# Recognition of a nematode protein-disulfide reductase by a helical minibinder

A tryptophan sits in a loop of this protein-disulfide reductase from Rhabditida, just ahead of two cysteines separated by a pair of prolines. Its indole ring offers a broad, largely nonpolar face on a protein rich in charged side chains.

Target sequence: MSELLAGVKLMDQDLEPVDPEVLKGKVVGLYFSAGWCPPCRQFTPKLKRFYEEIKKTHPEFEVIFVSRDKESQDLNEYFAEHMGSWLAIPFGEPKIQELLAQYEVKTIPSMRIIKPNGDVVVQDARTEIQEKGSDPEALWEEWLAFYE

Starting binder, 75 residues: QYDGYDLENEEEKRQFVRDSVYMLNYLIRKVSPEELDEFEKAQIAFYREYREEILEYYRENGLYELLEEIEKLLQ

Predicted starting complex, target first:
């Protein structure tokens, strides 16, 4: 687990706290998104489909929603109603800005795939899922070729 | 930017316009213009390119109450 994710506060779709130790050894997709954002709302279902397929055979894959929503209620509604069964950083957590700065995120939707050590495996996973996500295993195998 | 929409397709362009109206209405109600962050500004700048289509949607759907604010935001 990378230094930037150590001790991160996480919640599941029921908005219940999740121990960040669940990220140990995981390949993490950092999904930068917001409920107000129309291209995010268009992309989220595609990511959800990809996630659901990949998790069947690759339980080491996890997604963390890193929100740009302006209010806790907006974040919570978008996460619970439109996203997959992955994790989110609660509203107001300083880690949100730290991750935006660390990974130099300038636009949303954006998604990075990172190794357990925090290094970026896939810089523009949003585009790759949008273009290649119809064959999730093939795309995953491409990503793992870089993981080594 | 245009991800998720094929703006050469008329149906997708209409959906794009409807989605932009949703976002713009939301932002006007929740965020003053001076409090917009870089992500909101980038999305708004993207919609400026389609300013006329968006304003036409407001007019065609009788959304005159918001029209002045939207015109300023998209300027």
């Amino acid at each position: 687990m990378s230094e930037l994710l150590a001790g991160v506060k996480l919640m599941d779709q029921d908005l219940e706290p999740v121990d960040p130790e669940v990220l140990k050894g995981k390949v993490v997709g950092l999904y930068f998104s917001a409920g107000w954002c129309p291209p995010c709302r268009q992309f989220t279902p595609k990511l959800k489909r990809f996630y659901e397929e990949i998790k069947k055979t690759h339980p080491e894959f996890e997604v963390i929603f890193v929100s740009r929503d302006k209010e806790s209620q907006d974040l919570n509604e978008y996460f619970a109603e439109h996203m997959g069964s992955w994790l989110a950083i609660p509203f107001g957590e300083p880690k949100i800005q730290e991750l935006l700065a660390q990974y130099e995120v300038k636009t949303i939707p954006s998604m990075r795939i990172i190794k357990p050590n925090g290094d970026v495996v896939v810089q523009d996973a949003r585009t790759e899922i949008q273009e290649k996500g119809s064959d999730p295993e093939a795309l995953w195998e491409e990503w793992l070729a870089f993981y080594e | 930017q245009y991800d998720g929409y094929d703006l050469e397709n008329e149906e997708e362009k209409r959906q794009f316009v409807r989605d932009s109206v949703y976002m713009l209405n939301y932002l006007i109600r929740k965020v003053s213009p001076e409090e917009l962050d870089e992500f909101e500004k980038a999305q708004i700048a993207f919609y400026r390119e389609y300013r006329e289509e968006i304003l036409e949607y407001y007019r065609e759907n009788g959304l005159y109450e918001l029209l002045e604010e939207i015109e300023k935001l998209l300027q």

Every structure and binding outcome described here comes from prediction, and none from measurement. Each variant is made from the best design so far, called the parent, and is compared with it. All mutations are in the binder.

## The second helix and its neighbors

The first mutation, p.Phe39Leu, trades an aromatic ring in helix 2 for a smaller aliphatic group. The starting binder cannot be placed reliably on the target, so Phe39 has no assignable partners. Predicted binding holds about steady versus the parent. The placement remains uncertain, and the parent is kept.

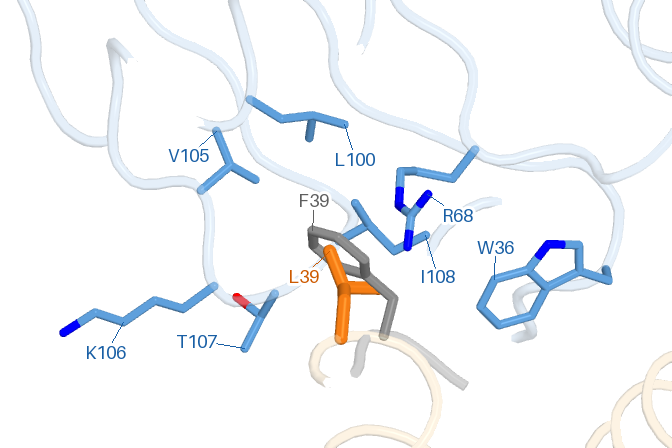
The p.Phe39Leu site, with the old side chain in gray, the new one in orange, and target residues including Trp36, Arg68 and Ile108 in blue. Here and below, any dashes link polar atoms that lie close in one sampled model; only those that persist from model to model count as bonds in the text.

The next variant combines p.Tyr26Phe in helix 1, p.Val31Ile and p.Asp37Gln in the following loop, and p.Phe39Ile in helix 2. Placed in the parent, these mutations shift predicted binding unfavorably. A hydroxyl, a charge and a ring disappear together, and without a dependable complex none can be singled out.

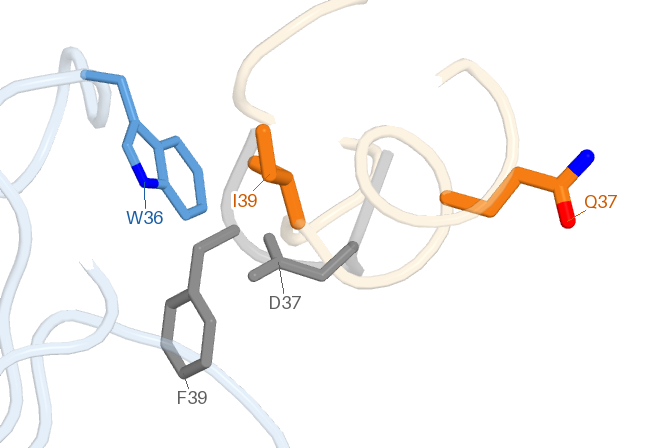
Mutations p.Phe39Ile and p.Asp37Gln with target Trp36, the parent superimposed on the variant's pose.

Introduced into the same loop, p.Glu35Asp shortens an acidic side chain and is an essentially neutral change for modelled binding. No clear binding mode emerges, and the mutation is not retained.

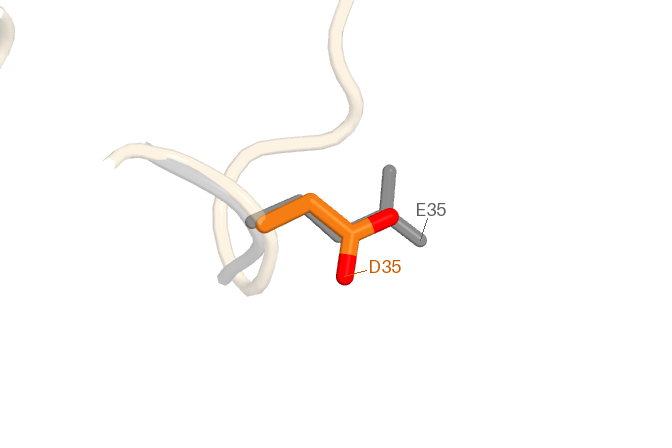
The p.Glu35Asp site, with no target residue near enough to be drawn.

Another variant pairs p.Met23Asn in helix 1 with p.Glu40Gln in helix 2, turning a hydrophobic residue and an acidic one into amides. Its predicted affinity is lower than the parent's. Either lost property could matter, but the complex is too poorly defined to say.

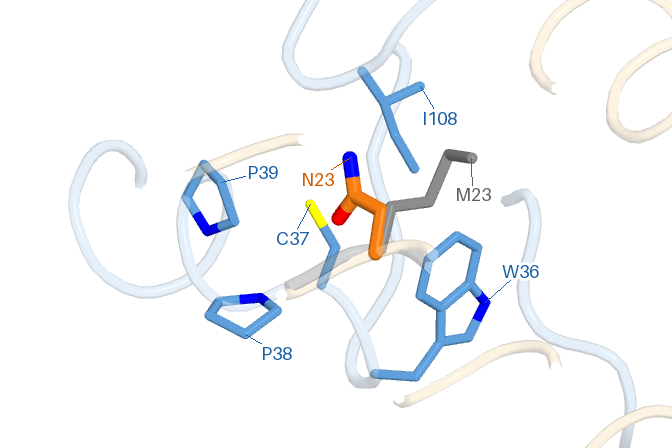
Mutation p.Met23Asn near target Trp36, Pro38 and Pro39, the parent superimposed on the variant's pose.

If p.Tyr26Trp and p.Lys30Ala in helix 1 are applied along with p.Glu38Phe and p.Phe39Leu in helix 2, binding is expected to go down. Exchanging charges for nonpolar surface in this way does not give the binder a settled position.

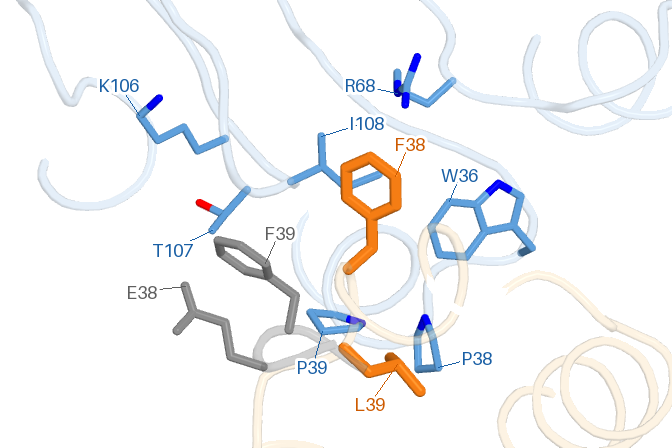
Mutations p.Phe39Leu and p.Glu38Phe near target Trp36, Arg68 and Lys106, the parent superimposed on the variant's pose.

Mutation p.Phe39His puts a smaller, polar ring on helix 2. Computed binding deteriorates versus the parent, and there are no trustworthy contacts to explain why.

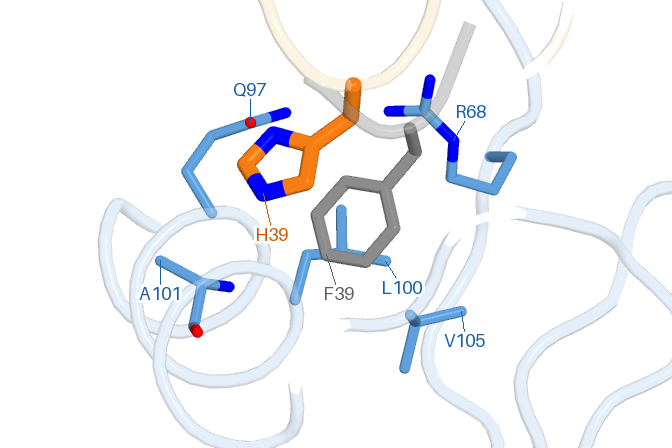
Mutation p.Phe39His near target Arg68, Leu100 and Val105, the parent superimposed on the variant's pose.

One residue along, p.Glu40Pro shifts predicted binding unfavorably. Proline removes both a charge and a backbone hydrogen-bond donor, and may disturb helix 2, although the uncertain complex cannot confirm this. The starting design remains the parent.

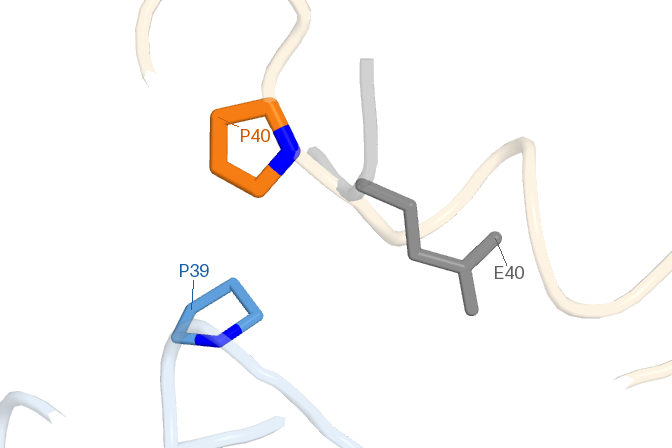
Mutation p.Glu40Pro with target Pro39, the parent superimposed on the variant's pose.

Mutations p.Val31Thr and p.Phe39Ile add a hydroxyl to the loop and a branched aliphatic group to helix 2. Introduced together, they are a large improvement for predicted binding, and the variant becomes the parent. The binder now docks in a defined way. Its Thr31 hydrogen-bonds to target Lys70, while Ile39 rests against target Arg68, Lys106 and Ile108. Isoleucine plausibly suits a patch made of another isoleucine and the hydrocarbon stems of two basic residues. However, Ile39 also appears in an earlier, unfavorable combination, so the credit belongs to the pair.

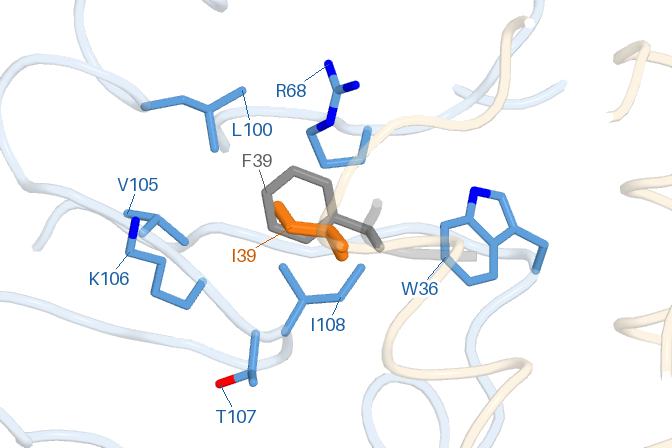
Mutation p.Phe39Ile among target residues including Arg68, Val105, Lys106 and Ile108.

## Around the target's tryptophan

Mutation p.Tyr5Asn replaces a residue in the amino-terminal loop that lies against target Gln42 and hydrogen-bonds to it. Its companion, p.Gln43Trp, enlarges a helix 2 residue that touches target Trp36. The variant's predicted affinity is far lower, and the defined binding mode is lost. A second indole may crowd the target's tryptophan, though removing the tyrosine could also be responsible.

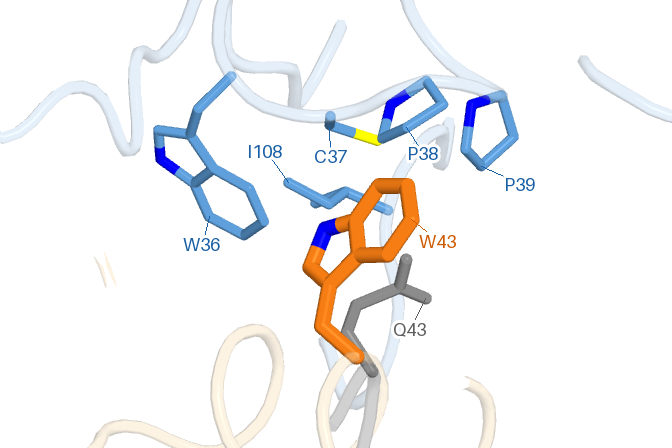
Mutation p.Gln43Trp near target Trp36, Cys37 and Ile108, the variant superimposed on the parent's pose.

Mutations p.Asp37Asn and p.Glu40Asp alter two acids. Binder Asp37 forms a salt bridge with target Arg68, while Glu40 pairs with target Lys70 and lies against both it and Trp36. If the two are applied, binding is predicted to go down. Asn37 only grazes the target's basic residues, and Asp40 keeps the salt bridge but loses the packing. Hydrogen bonds from binder Tyr5 and Thr31 also vanish. Charge at 37, reach at 40, or both appear to matter, and the parent stands.

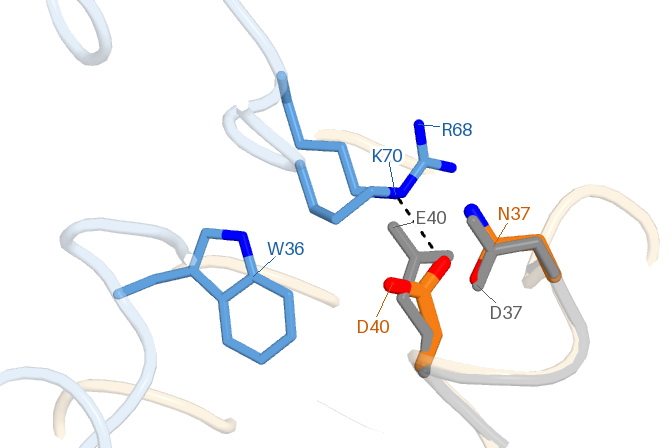
Mutations p.Glu40Asp and p.Asp37Asn with target Trp36, Arg68 and Lys70.

## The amino-terminal loop

Mutation p.Gly4Tyr adds a large side chain where glycine only brushes target Gln42. Predicted binding improves over the parent, and the mutation is carried forward. Tyr4 lies against target Pro39, Gln42, Phe43 and Gln130, with hydrogen bonds to Arg126 and Gln130. Its ring and hydroxyl probably suit this mixture of nonpolar and polar surface. Nearby, binder Gln1 replaces Asp3 against target Pro39, and binder Tyr5 loses its packing with target Gln42. Binder Gln43 also gains a hydrogen bond to the backbone of target Ile108.

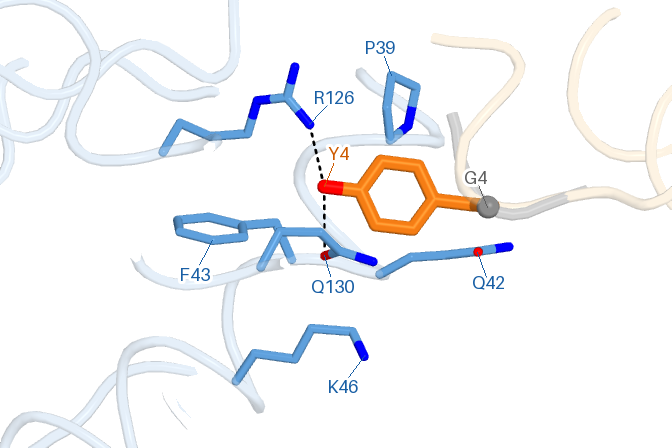
Mutation p.Gly4Tyr among target residues including Pro39, Gln42, Arg126 and Gln130.

The next variant carries p.Gln1Arg, p.Tyr4Val, p.Glu38Asp and p.Gln43Glu. Gln1, Tyr4 and Gln43 make the contacts just described, and Glu38 scarcely reaches target Lys106. Placed in the parent, the set shifts modelled binding unfavorably. Val4 keeps only target Pro39 and Gln42, Arg1 hardly meets Pro39, and Asp38 has no lasting partner. Glu43 touches target Trp36 and Pro39 but lacks the backbone bond. The smaller footprint at position 4 is one likely contributor.

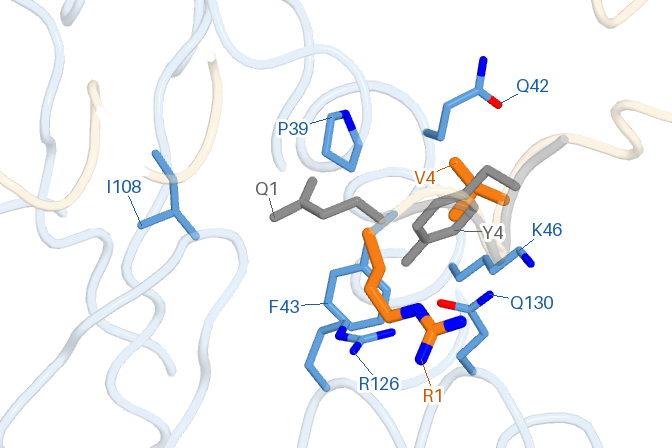
Mutations p.Tyr4Val and p.Gln1Arg near target Pro39, Gln42, Phe43 and Arg126.

Mutation p.Tyr4Lys changes only the tyrosine that spans target Pro39 and Gln130. Introduced into this binder, it is a setback for predicted binding. Lys4 packs against target Gln42 alone and brings its positive charge close to target Lys46. Binder Tyr5 regains its packing, while Ile39 loses touch with target Val105. Repulsion may contribute, but lysine and valine share a simpler shortcoming: neither reproduces the broad contact and hydrogen bonding of tyrosine, which stays.

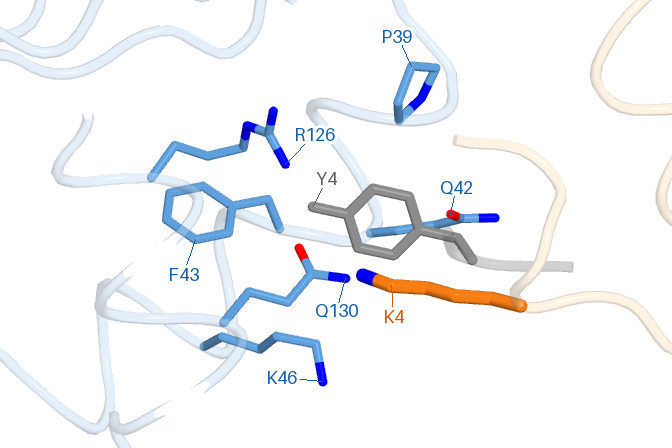
Mutation p.Tyr4Lys near target Gln42, Lys46, Arg126 and Gln130.

## The faces of the first two helices

Mutation p.Asp19Leu changes a helix 1 residue resting on target Pro38, and p.Gln43Asn shortens the side chain that meets target Trp36 and the Ile108 backbone. The variant's computed affinity is far lower than the parent's. Both new residues keep their packing partners, but Asn43 makes no backbone bond. Binder Tyr4 loses its bond to target Gln130 and binder Gln1 leaves target Pro39, although binder Tyr5 and Tyr47 gain packing. These changes do not clearly explain so large a drop, and neither mutation can be blamed alone.

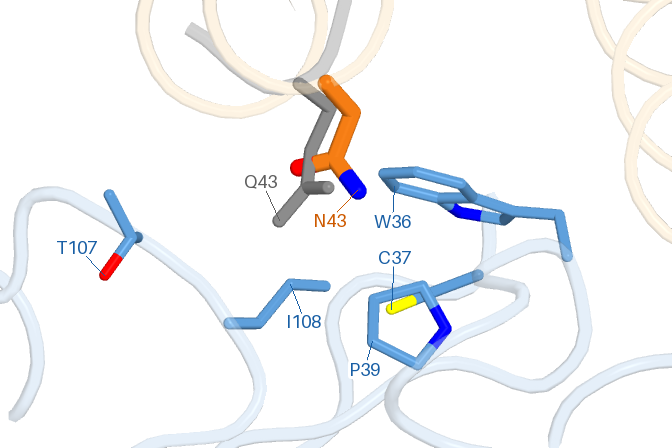
Mutation p.Gln43Asn near target Trp36, Thr107 and Ile108.

Mutations p.Tyr26Asn, p.Lys30Glu, p.Asp37Thr and p.Glu38Arg all face charged parts of the target. Binder Tyr26 lies against target Trp36, Lys70 and Asp74, hydrogen-bonding to Asp74 and the Lys70 backbone. Binder Lys30 and Asp37 form salt bridges with target Glu71 and Arg68, respectively, and Glu38 grazes target Lys106. If all four are applied, binding is expected to fall sharply. The binder can no longer be placed with confidence. Losing a well-connected ring while upsetting the charge pairing is a plausible cause, and the parent is kept.

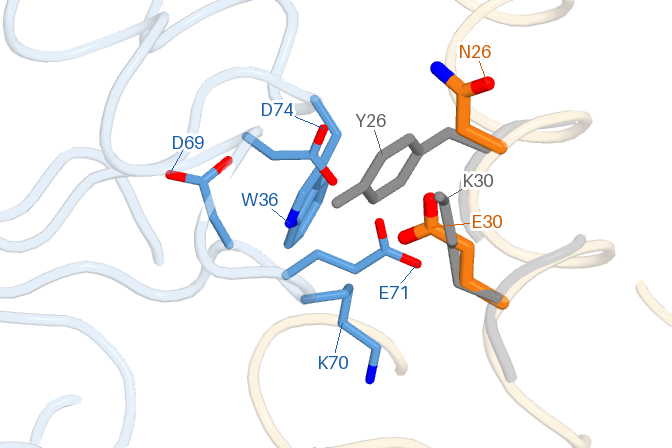
Mutations p.Tyr26Asn and p.Lys30Glu near target Trp36, Lys70, Glu71 and Asp74, the variant superimposed on the parent's pose.

Mutation p.Lys30His replaces the lysine lying along target Lys70 and Glu71, and p.Ala42Asn extends a helix 2 residue that just reaches target Lys106 and Thr107. With them come p.Leu66Glu and p.Ile70Val, at helix 3 positions with no persistent target contact. Predicted binding improves over the parent, and all four are carried forward. His30 preserves the packing and replaces the salt bridge to target Glu71 with a hydrogen bond. Asn42 bonds to the backbone of target Lys106, whose side chain now packs and forms a salt bridge with binder Glu38. The helix 3 residues stay out of contact, so closer engagement of Lys106 is a reasonable, though unisolated, explanation.

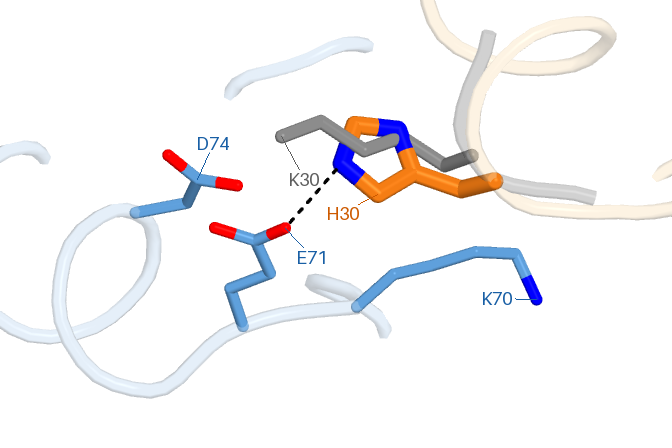
Mutation p.Lys30His with target Lys70, Glu71 and Asp74.

Mutation p.Ile28Ser alters a helix 1 residue with no regular target partner. Alongside it, p.Gln43Ser trims the side chain that touches target Trp36 and Ile108 and bonds to the latter's backbone. Placed in the parent, the pair shifts predicted binding favorably and is retained. Ser28 remains out of contact, and Ser43 touches only target Trp36. Binder Tyr4 leaves target Phe43 and Gln130 to pack against Arg126 and hydrogen-bond to it. The Ile108 backbone bond is thus dispensable here, which makes its loss a doubtful explanation for the Glu43 and Asn43 results. A small residue may let the binder settle differently beside the tryptophan, but an indirect effect of Ser28 cannot be excluded.

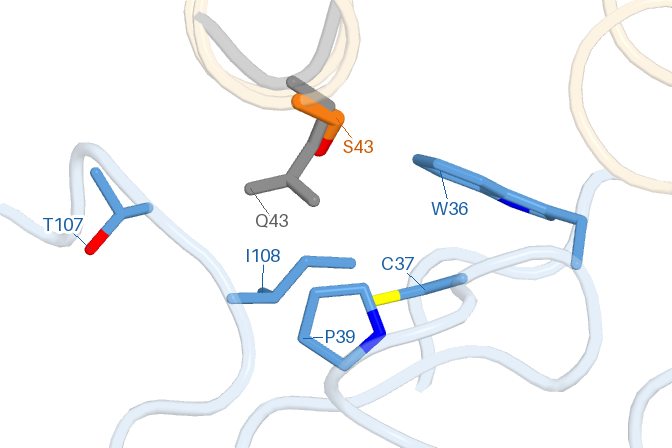
Mutation p.Gln43Ser near target Trp36, Pro39 and Ile108.

## The assembled interface

This last variant is the best design overall: QYDYYDLENEEEKRQFVRDSVYMLNYLSRHTSPEELDEIEKNSIAFYREYREEILEYYRENGLYEELEEVEKLLQ

It carries p.Gly4Tyr, p.Ile28Ser, p.Lys30His, p.Val31Thr, p.Phe39Ile, p.Ala42Asn, p.Gln43Ser, p.Leu66Glu and p.Ile70Val. Its predicted binding is far better than that of the starting design, and its interface is modelled with confidence.

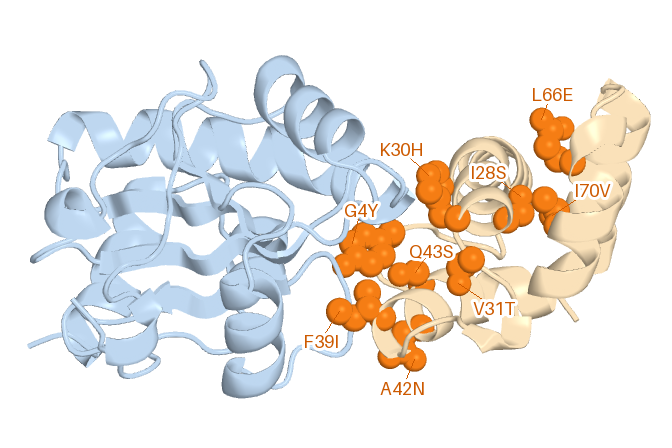
The final complex, with the target in pale blue, the binder in pale orange, and side chains that differ from the start as orange spheres.

The predictions favor a binder that surrounds target Trp36, here with Tyr22, Met23, Tyr26 and Leu27 from helix 1 and Glu40 and Ser43 from helix 2. Beside this center, binder Asp19 and Met23 cover target Pro38, and the aliphatic Ile39 fits against target Arg68, Val105, Lys106 and Ile108. Ile39 is favored in company with Thr31, although the threonine's hydrogen bond is not among the final contacts. The clearest single preference is for tyrosine at binder position 4, which ends up against target Pro39, Pro109 and Arg126.

Around the rim, the models favor complementary charges. Binder Asp3, Asp37, Glu38 and Glu40 pair with target Arg126, Arg68, Lys106 and Lys70, respectively. Hydrogen-bonding side chains at binder positions 5, 26, 30 and 42 meet target Gln42, Asp74, Glu71 and the Lys106 backbone.

The predictions argue against lysine at binder position 4. With less certainty, because these mutations come in groups, they also argue against a bulky residue at 43, leucine at 19, removing the rings at 5 and 26, neutralizing Asp37, shortening Glu40, and setting like charges opposite those of the target.